# Reshaping a nanobody against a Streptomyces termitum isomerase

The target is an isomerase from Streptomyces termitum, or possibly one domain of it: MPQIAVDHSAPLDRRGFALALHALLAEATGVPAAACTTRFRRVEEAFTGTGTAERAVAHVDIVLRYGRHDDAKRRISKAVLALLRGHLAPPGDARLSVEIRDFENSYVEG

The starting binder is a nanobody of 113 residues: DVQLQASGGGSVQAGGSLRLSCVASQNSGIPVMMGWYRQVPGSQRERVALIAGSTKFYAGSVEGRFTISRDNAKNSIYLQMNNLKPEDSAVYYCRAFYGRWYWGQGTQVTVSS

The site spans two helical stretches of the target. One carries Leu19, Ala20, Ala23, Leu24, Glu27 and Ala28, and the other Arg75, Ile76, Lys78, Ala79, Ala82, Leu83, Gly86 and His87. Residues are numbered sequentially along each chain, without an antibody numbering scheme.

Every structure here is predicted, and every binding outcome is inferred from those structures, with nothing measured. Each variant is made from the best design so far, the incumbent, and compared with it. All swaps are in the binder.

## CDR2 and its CDR1 neighbor

What happens when Thr55, in CDR2, is swapped to Ser?

Predicted binding is much weaker. Thr55 rests against the target's Arg75 and Ala79, whereas the Ser variant has no reliable modelled placement. Ser keeps the hydroxyl but lacks the methyl group, which suggests that the nonpolar branch is a useful part of Thr.

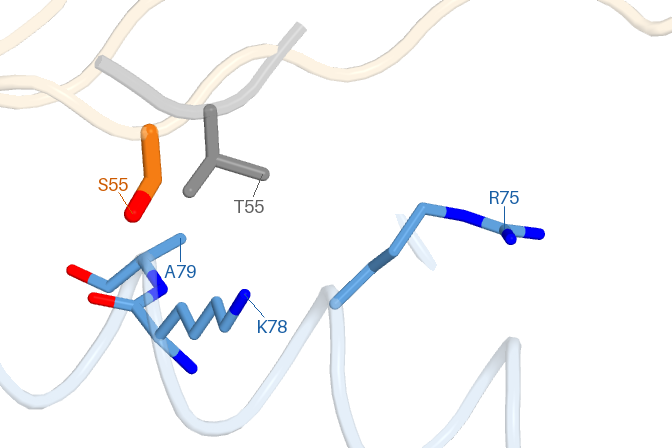
Thr55 to Ser beside target Arg75, Lys78 and Ala79, with the old side chain gray, the new one orange and target residues blue. Dashes in these pictures mark polar contacts in a single prediction; only those that persist from model to model count as bonds in the text.

How does Gly53 to Ile fare in the same loop?

It is predicted to be strongly deleterious. Gly53 only grazes target Ala82, while Ile lies against both Ala82 and Leu83, and binder Phe57 picks up target Leu24. However, binder Val32 loses target Ala82, and binder Ala52 loses target Ala79. The added bulk may displace its neighbors, or the loop may need the backbone freedom of Gly.

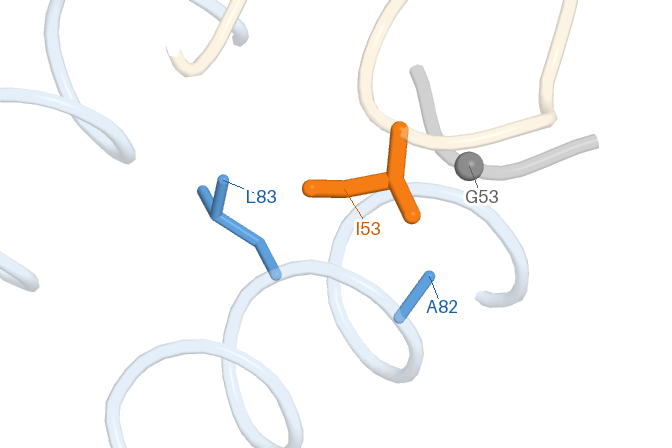
Gly53 to Ile, with target Ala82 and Leu83.

What does Leu50 to Arg do at the start of CDR2?

Computed binding goes down sharply. Leu50 lies against target Glu27, and with Arg the nanobody cannot be placed with confidence. A positive charge near Glu27 looks attractive, but the binder's Arg47 and Arg95 already pair with it. Another Arg plausibly crowds them while removing a nonpolar support.

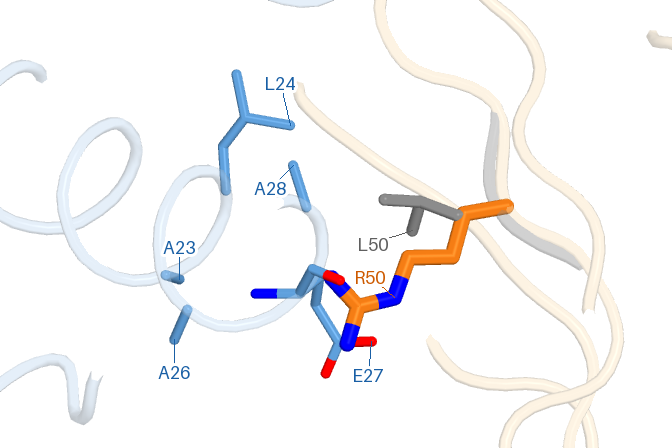
Leu50 to Arg, overlaid on the incumbent's pose, with target Ala23, Leu24, Ala26, Glu27 and Ala28.

Back at position 55, what is the effect of Thr55 to Asn?

The swap is computed to be highly unfavorable. Thr's fit against target Arg75 and Ala79 gives way to an uncertain complex. Asn is larger than Ser, but both are polar and lack the methyl branch of Thr, so a shortage of nonpolar surface could explain both results.

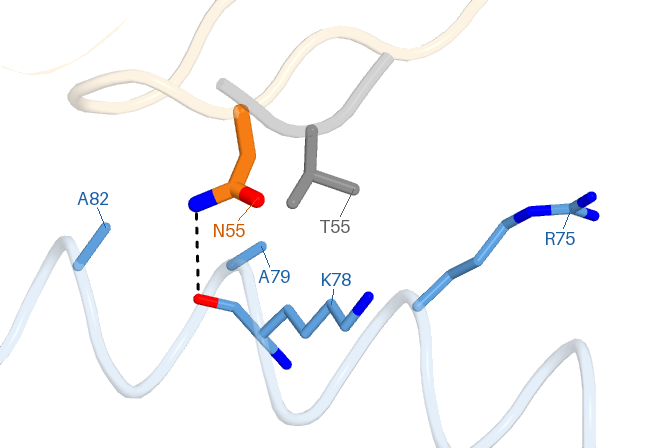
Thr55 to Asn, with target Arg75, Lys78, Ala79 and Ala82.

What comes of Met33 to Trp in CDR1?

The result is a large predicted loss. Met33 sits on target Ala23 and Leu24, and the Trp variant finds no convincing bound position. Met can bend to follow a helix surface, while the broad, rigid indole probably does not fit.

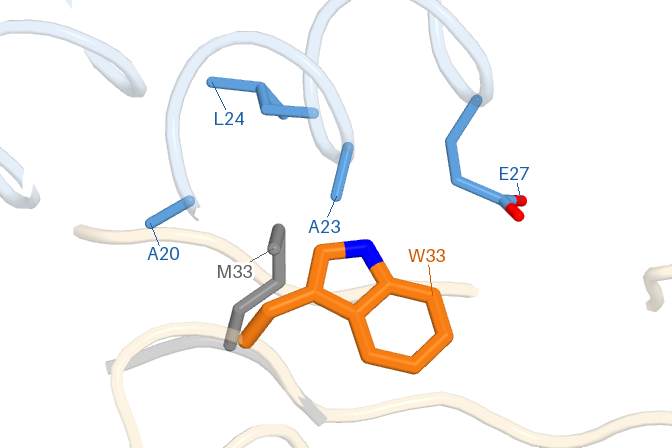
Met33 to Trp, overlaid on the incumbent's pose, with target Ala20, Ala23, Leu24 and Glu27.

How does the interface respond to Phe57 to Gln in CDR2?

Predicted binding is far weaker. Phe57 bridges the two target helices, touching Ala28 on one and Arg75, Ile76 and Ala79 on the other. With Gln, no dependable arrangement emerges. A polar amide is probably a poor substitute for a ring that covers so much nonpolar surface.

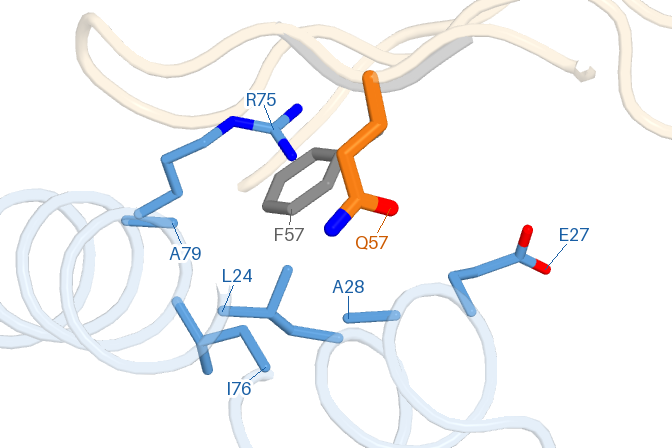
Phe57 to Gln, overlaid on the incumbent's pose, with target Leu24, Glu27, Ala28, Arg75, Ile76 and Ala79.

And next door, what about Lys56 to Ser?

This swap is predicted to be neutral and is not kept. Lys56 hydrogen-bonds to target Arg75 through its backbone, and Ser does the same. Because the bond comes from the main chain, the length and charge of the side chain appear to matter little.

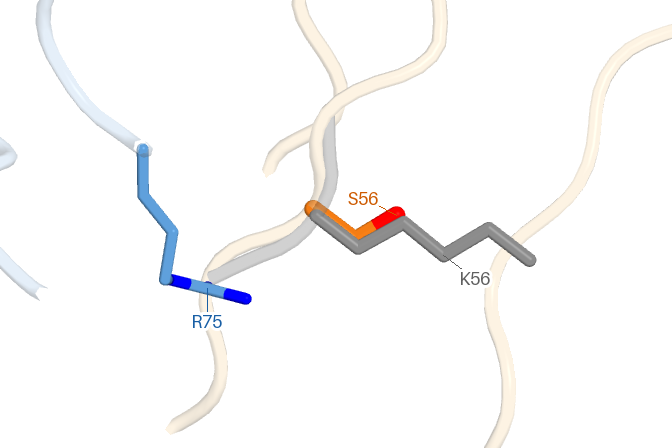
Lys56 to Ser, with target Arg75.

## CDR3 and CDR1

What follows from Arg95 to Phe in CDR3?

Computed binding drops steeply. Arg95 forms a salt bridge with target Glu27, and the Phe variant has no trustworthy placement. The swap both removes a charge and sets a rigid, nonpolar ring near a carboxylate, and this variant alone cannot separate those effects.

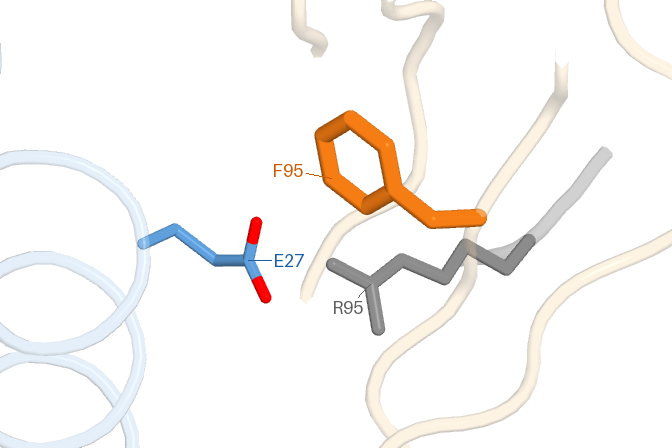
Arg95 to Phe, with target Glu27.

What happens when Val32 to Thr in CDR1 is paired with Phe97 to Met in CDR3?

Together they are predicted to be severely deleterious. In the incumbent, Val32 leans on target Ala82 and Leu83, and Phe97 covers target Leu19, Ala20 and Ala23. The variant's position is too uncertain to assign contacts. Thr brings a hydroxyl to a nonpolar patch, and Met gives up a flat ring, so either or both could be responsible. The starting design is still the incumbent.

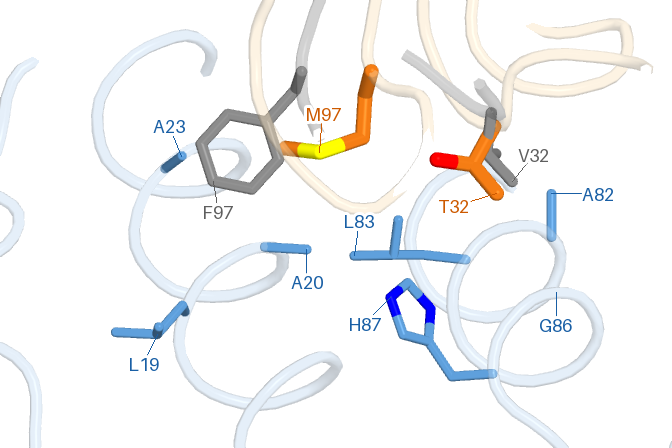
Val32 to Thr and Phe97 to Met, with target Leu19, Ala20, Ala23, Ala82, Leu83, Gly86 and His87.

## Along the target helix bearing Ala79 and Leu83

What does Ala52 to Val do in CDR2?

Predicted binding is stronger, and this variant becomes the incumbent. Ala52 touches target Ala79, while Val keeps that contact and also reaches Leu83. Binder Met33 adds target Ala20 as well. The extra methyl groups seem to fill nonpolar space that Ala leaves open.

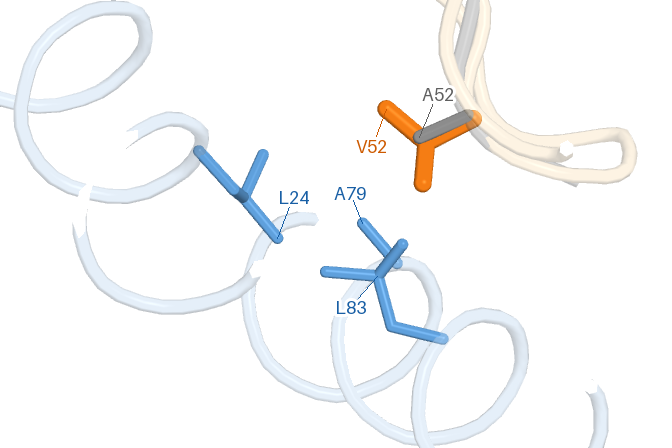
Ala52 to Val, with target Leu24, Ala79 and Leu83.

With Val52 in place, how does Gly53 to Arg turn out?

It brings a large predicted loss. Arg presses on target Ala82, which Gly only brushes, and binder Tyr37 gains packing against target Glu27. Yet binder Val32 loses target Ala82, just as it does with Ile53. Two very different side chains give the same result, suggesting that the loop needs the small size or flexibility of Gly.

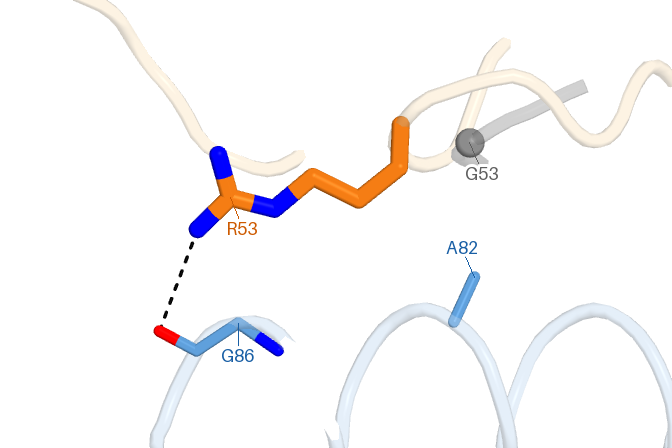
Gly53 to Arg, with target Ala82 and Gly86.

What about Val32 to Leu in CDR1 together with Thr55 to Val in CDR2?

The pair is computed to be favorable, and both swaps are carried forward. Leu32 keeps target Leu83 and trades Ala82 for Gly86. Val55 keeps target Ala79 and trades Arg75 for Lys78, while binder Phe57 adds target Leu24. Val has the shape of Thr with a methyl in place of the hydroxyl, which fits the nonpolar preference suggested by Ser and Asn. Neither swap is tested alone, however, so the credit belongs to the pair.

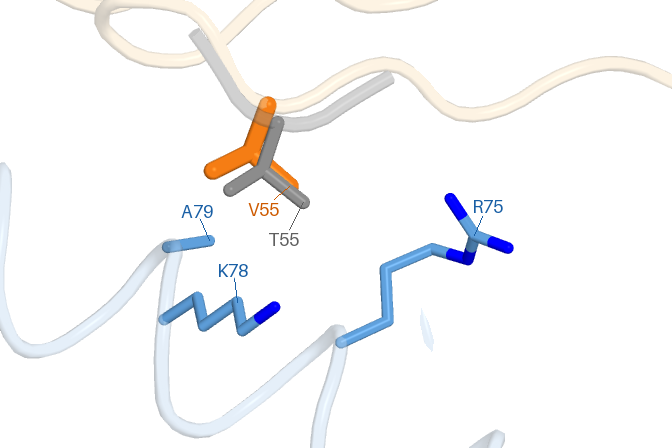
Thr55 to Val, with target Arg75, Lys78 and Ala79.

## Across the two helices

How does Met33 to Ile fare in CDR1?

Computed binding is about the same, so Met stays. Met33 now touches target Ala20, Ala23 and Leu24. Ile keeps Ala20 and Leu24 but exchanges Ala23 for Leu83, and binder Val52 gains target Leu24. Taken with the Trp result, this suggests room for a medium-sized nonpolar side chain of more than one shape.

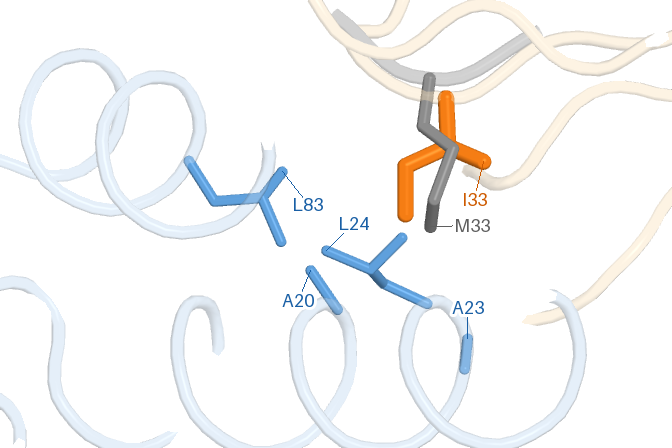
Met33 to Ile, with target Ala20, Ala23, Leu24 and Leu83.

What is the effect of Val52 to Gly in CDR2?

Predicted binding becomes much weaker. Val52 sits against target Ala79 and Leu83, and without its side chain the complex cannot be modelled reliably. The trend from Gly through Ala to Val is consistent with progressively better filling of a nonpolar space. A second Gly beside Gly53 may also loosen the loop.

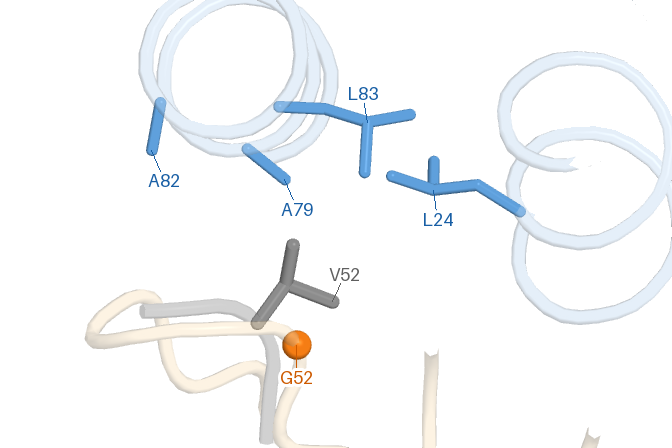
Val52 to Gly, with target Leu24, Ala79, Ala82 and Leu83.

What comes of Phe97 to Gln in CDR3?

The swap is computed to be unfavorable. Phe97 spreads over target Leu19, Ala20 and Ala23, whereas Gln retains only Ala23. The narrower, polar side chain probably leaves part of this nonpolar patch uncovered.

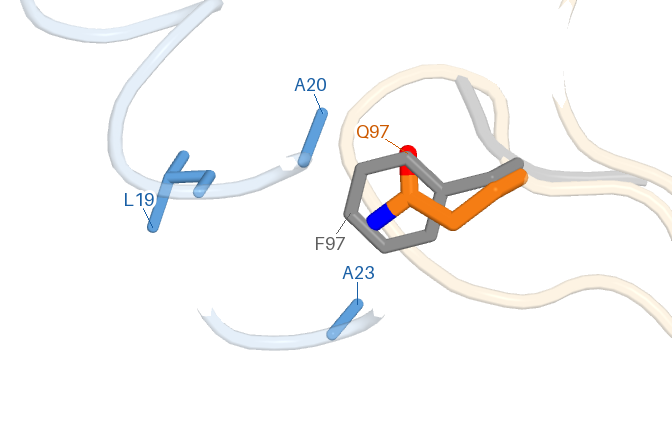
Phe97 to Gln, with target Leu19, Ala20 and Ala23.

## The CDR1 rim and the target's Glu27

What does Pro31 to Leu do in CDR1?

Computed binding goes up, making this variant the incumbent. Neither Pro nor Leu touches the target consistently, so the contacts do not explain the gain. One possibility is that releasing the backbone constraint of Pro lets the neighboring Leu32 and Met33 settle more comfortably.

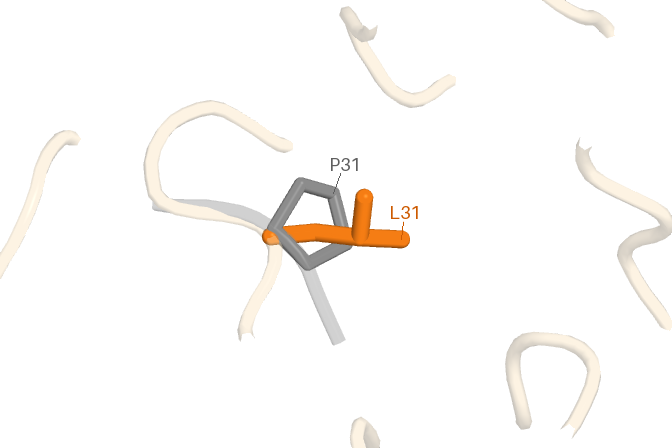
Pro31 to Leu, with no target residue near enough to be drawn.

How does the design respond to Arg95 to Asn in CDR3?

Predicted binding is essentially unchanged, and Arg is retained. The salt bridge to target Glu27 disappears, and Asn makes no lasting contact in its place. The bridge therefore seems dispensable in this incumbent. The earlier loss with Phe may owe more to its bulky, nonpolar ring than to the missing charge, although that swap is made in the starting design.

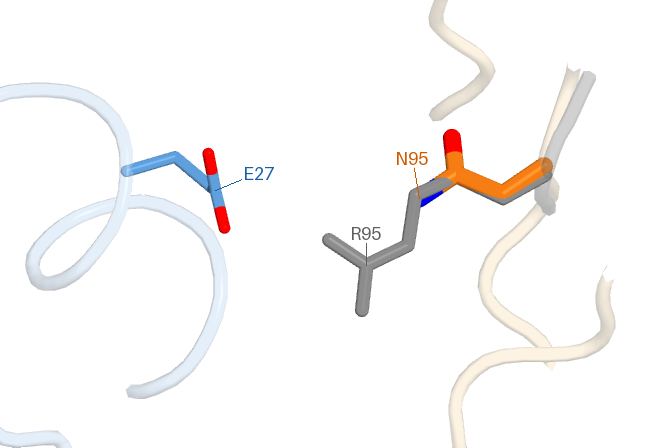
Arg95 to Asn, with target Glu27.

## The whole interface

The best design overall carries Pro31 to Leu, Val32 to Leu, Ala52 to Val and Thr55 to Val. Its predicted binding is far stronger than that of the starting nanobody, and its interface is modelled with confidence.

Its sequence is: DVQLQASGGGSVQAGGSLRLSCVASQNSGILLMMGWYRQVPGSQRERVALIVGSVKFYAGSVEGRFTISRDNAKNSIYLQMNNLKPEDSAVYYCRAFYGRWYWGQGTQVTVSS

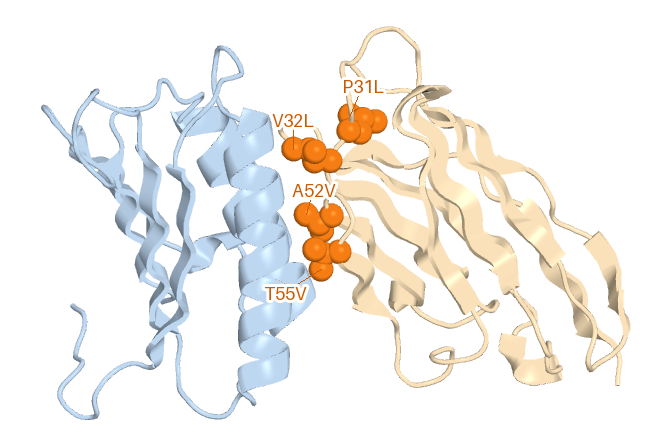
The final complex, with the target pale blue, the binder pale orange and the side chains that differ from the start as orange spheres.

What does this target want from a binder?

The predictions favor a closely fitted nonpolar surface across both helices. Aromatic rings suit binder positions 57 and 97, with Phe57 on target Leu24, Arg75, Ile76 and Ala79, and Phe97 on target Leu19, Ala20 and Ala23. Position 52 does best with Val against target Ala79 and Leu83, and position 33 accepts Met or Ile. Leu32 and Val55 are favored as a pair, and Leu is preferred to Pro at 31 despite having no steady contact.

Target Glu27 is the polar focus of the modelled site. The binder's framework Tyr37 hydrogen-bonds to it, Arg47 bonds to its backbone, and Leu50 and Trp101 lie against it, though of these only Leu50 is varied. Binder Arg95 adds a salt bridge, but Asn serves about as well. Position 56 contributes through its backbone and accepts Lys or Ser.

In the binder, the predictions argue against bulky replacements for Gly53, Gly at 52, Trp at 33, Arg at 50 and Phe at 95. They also disfavor polar substitutes on the nonpolar face, namely Ser or Asn at 55 and Gln at 57 or 97.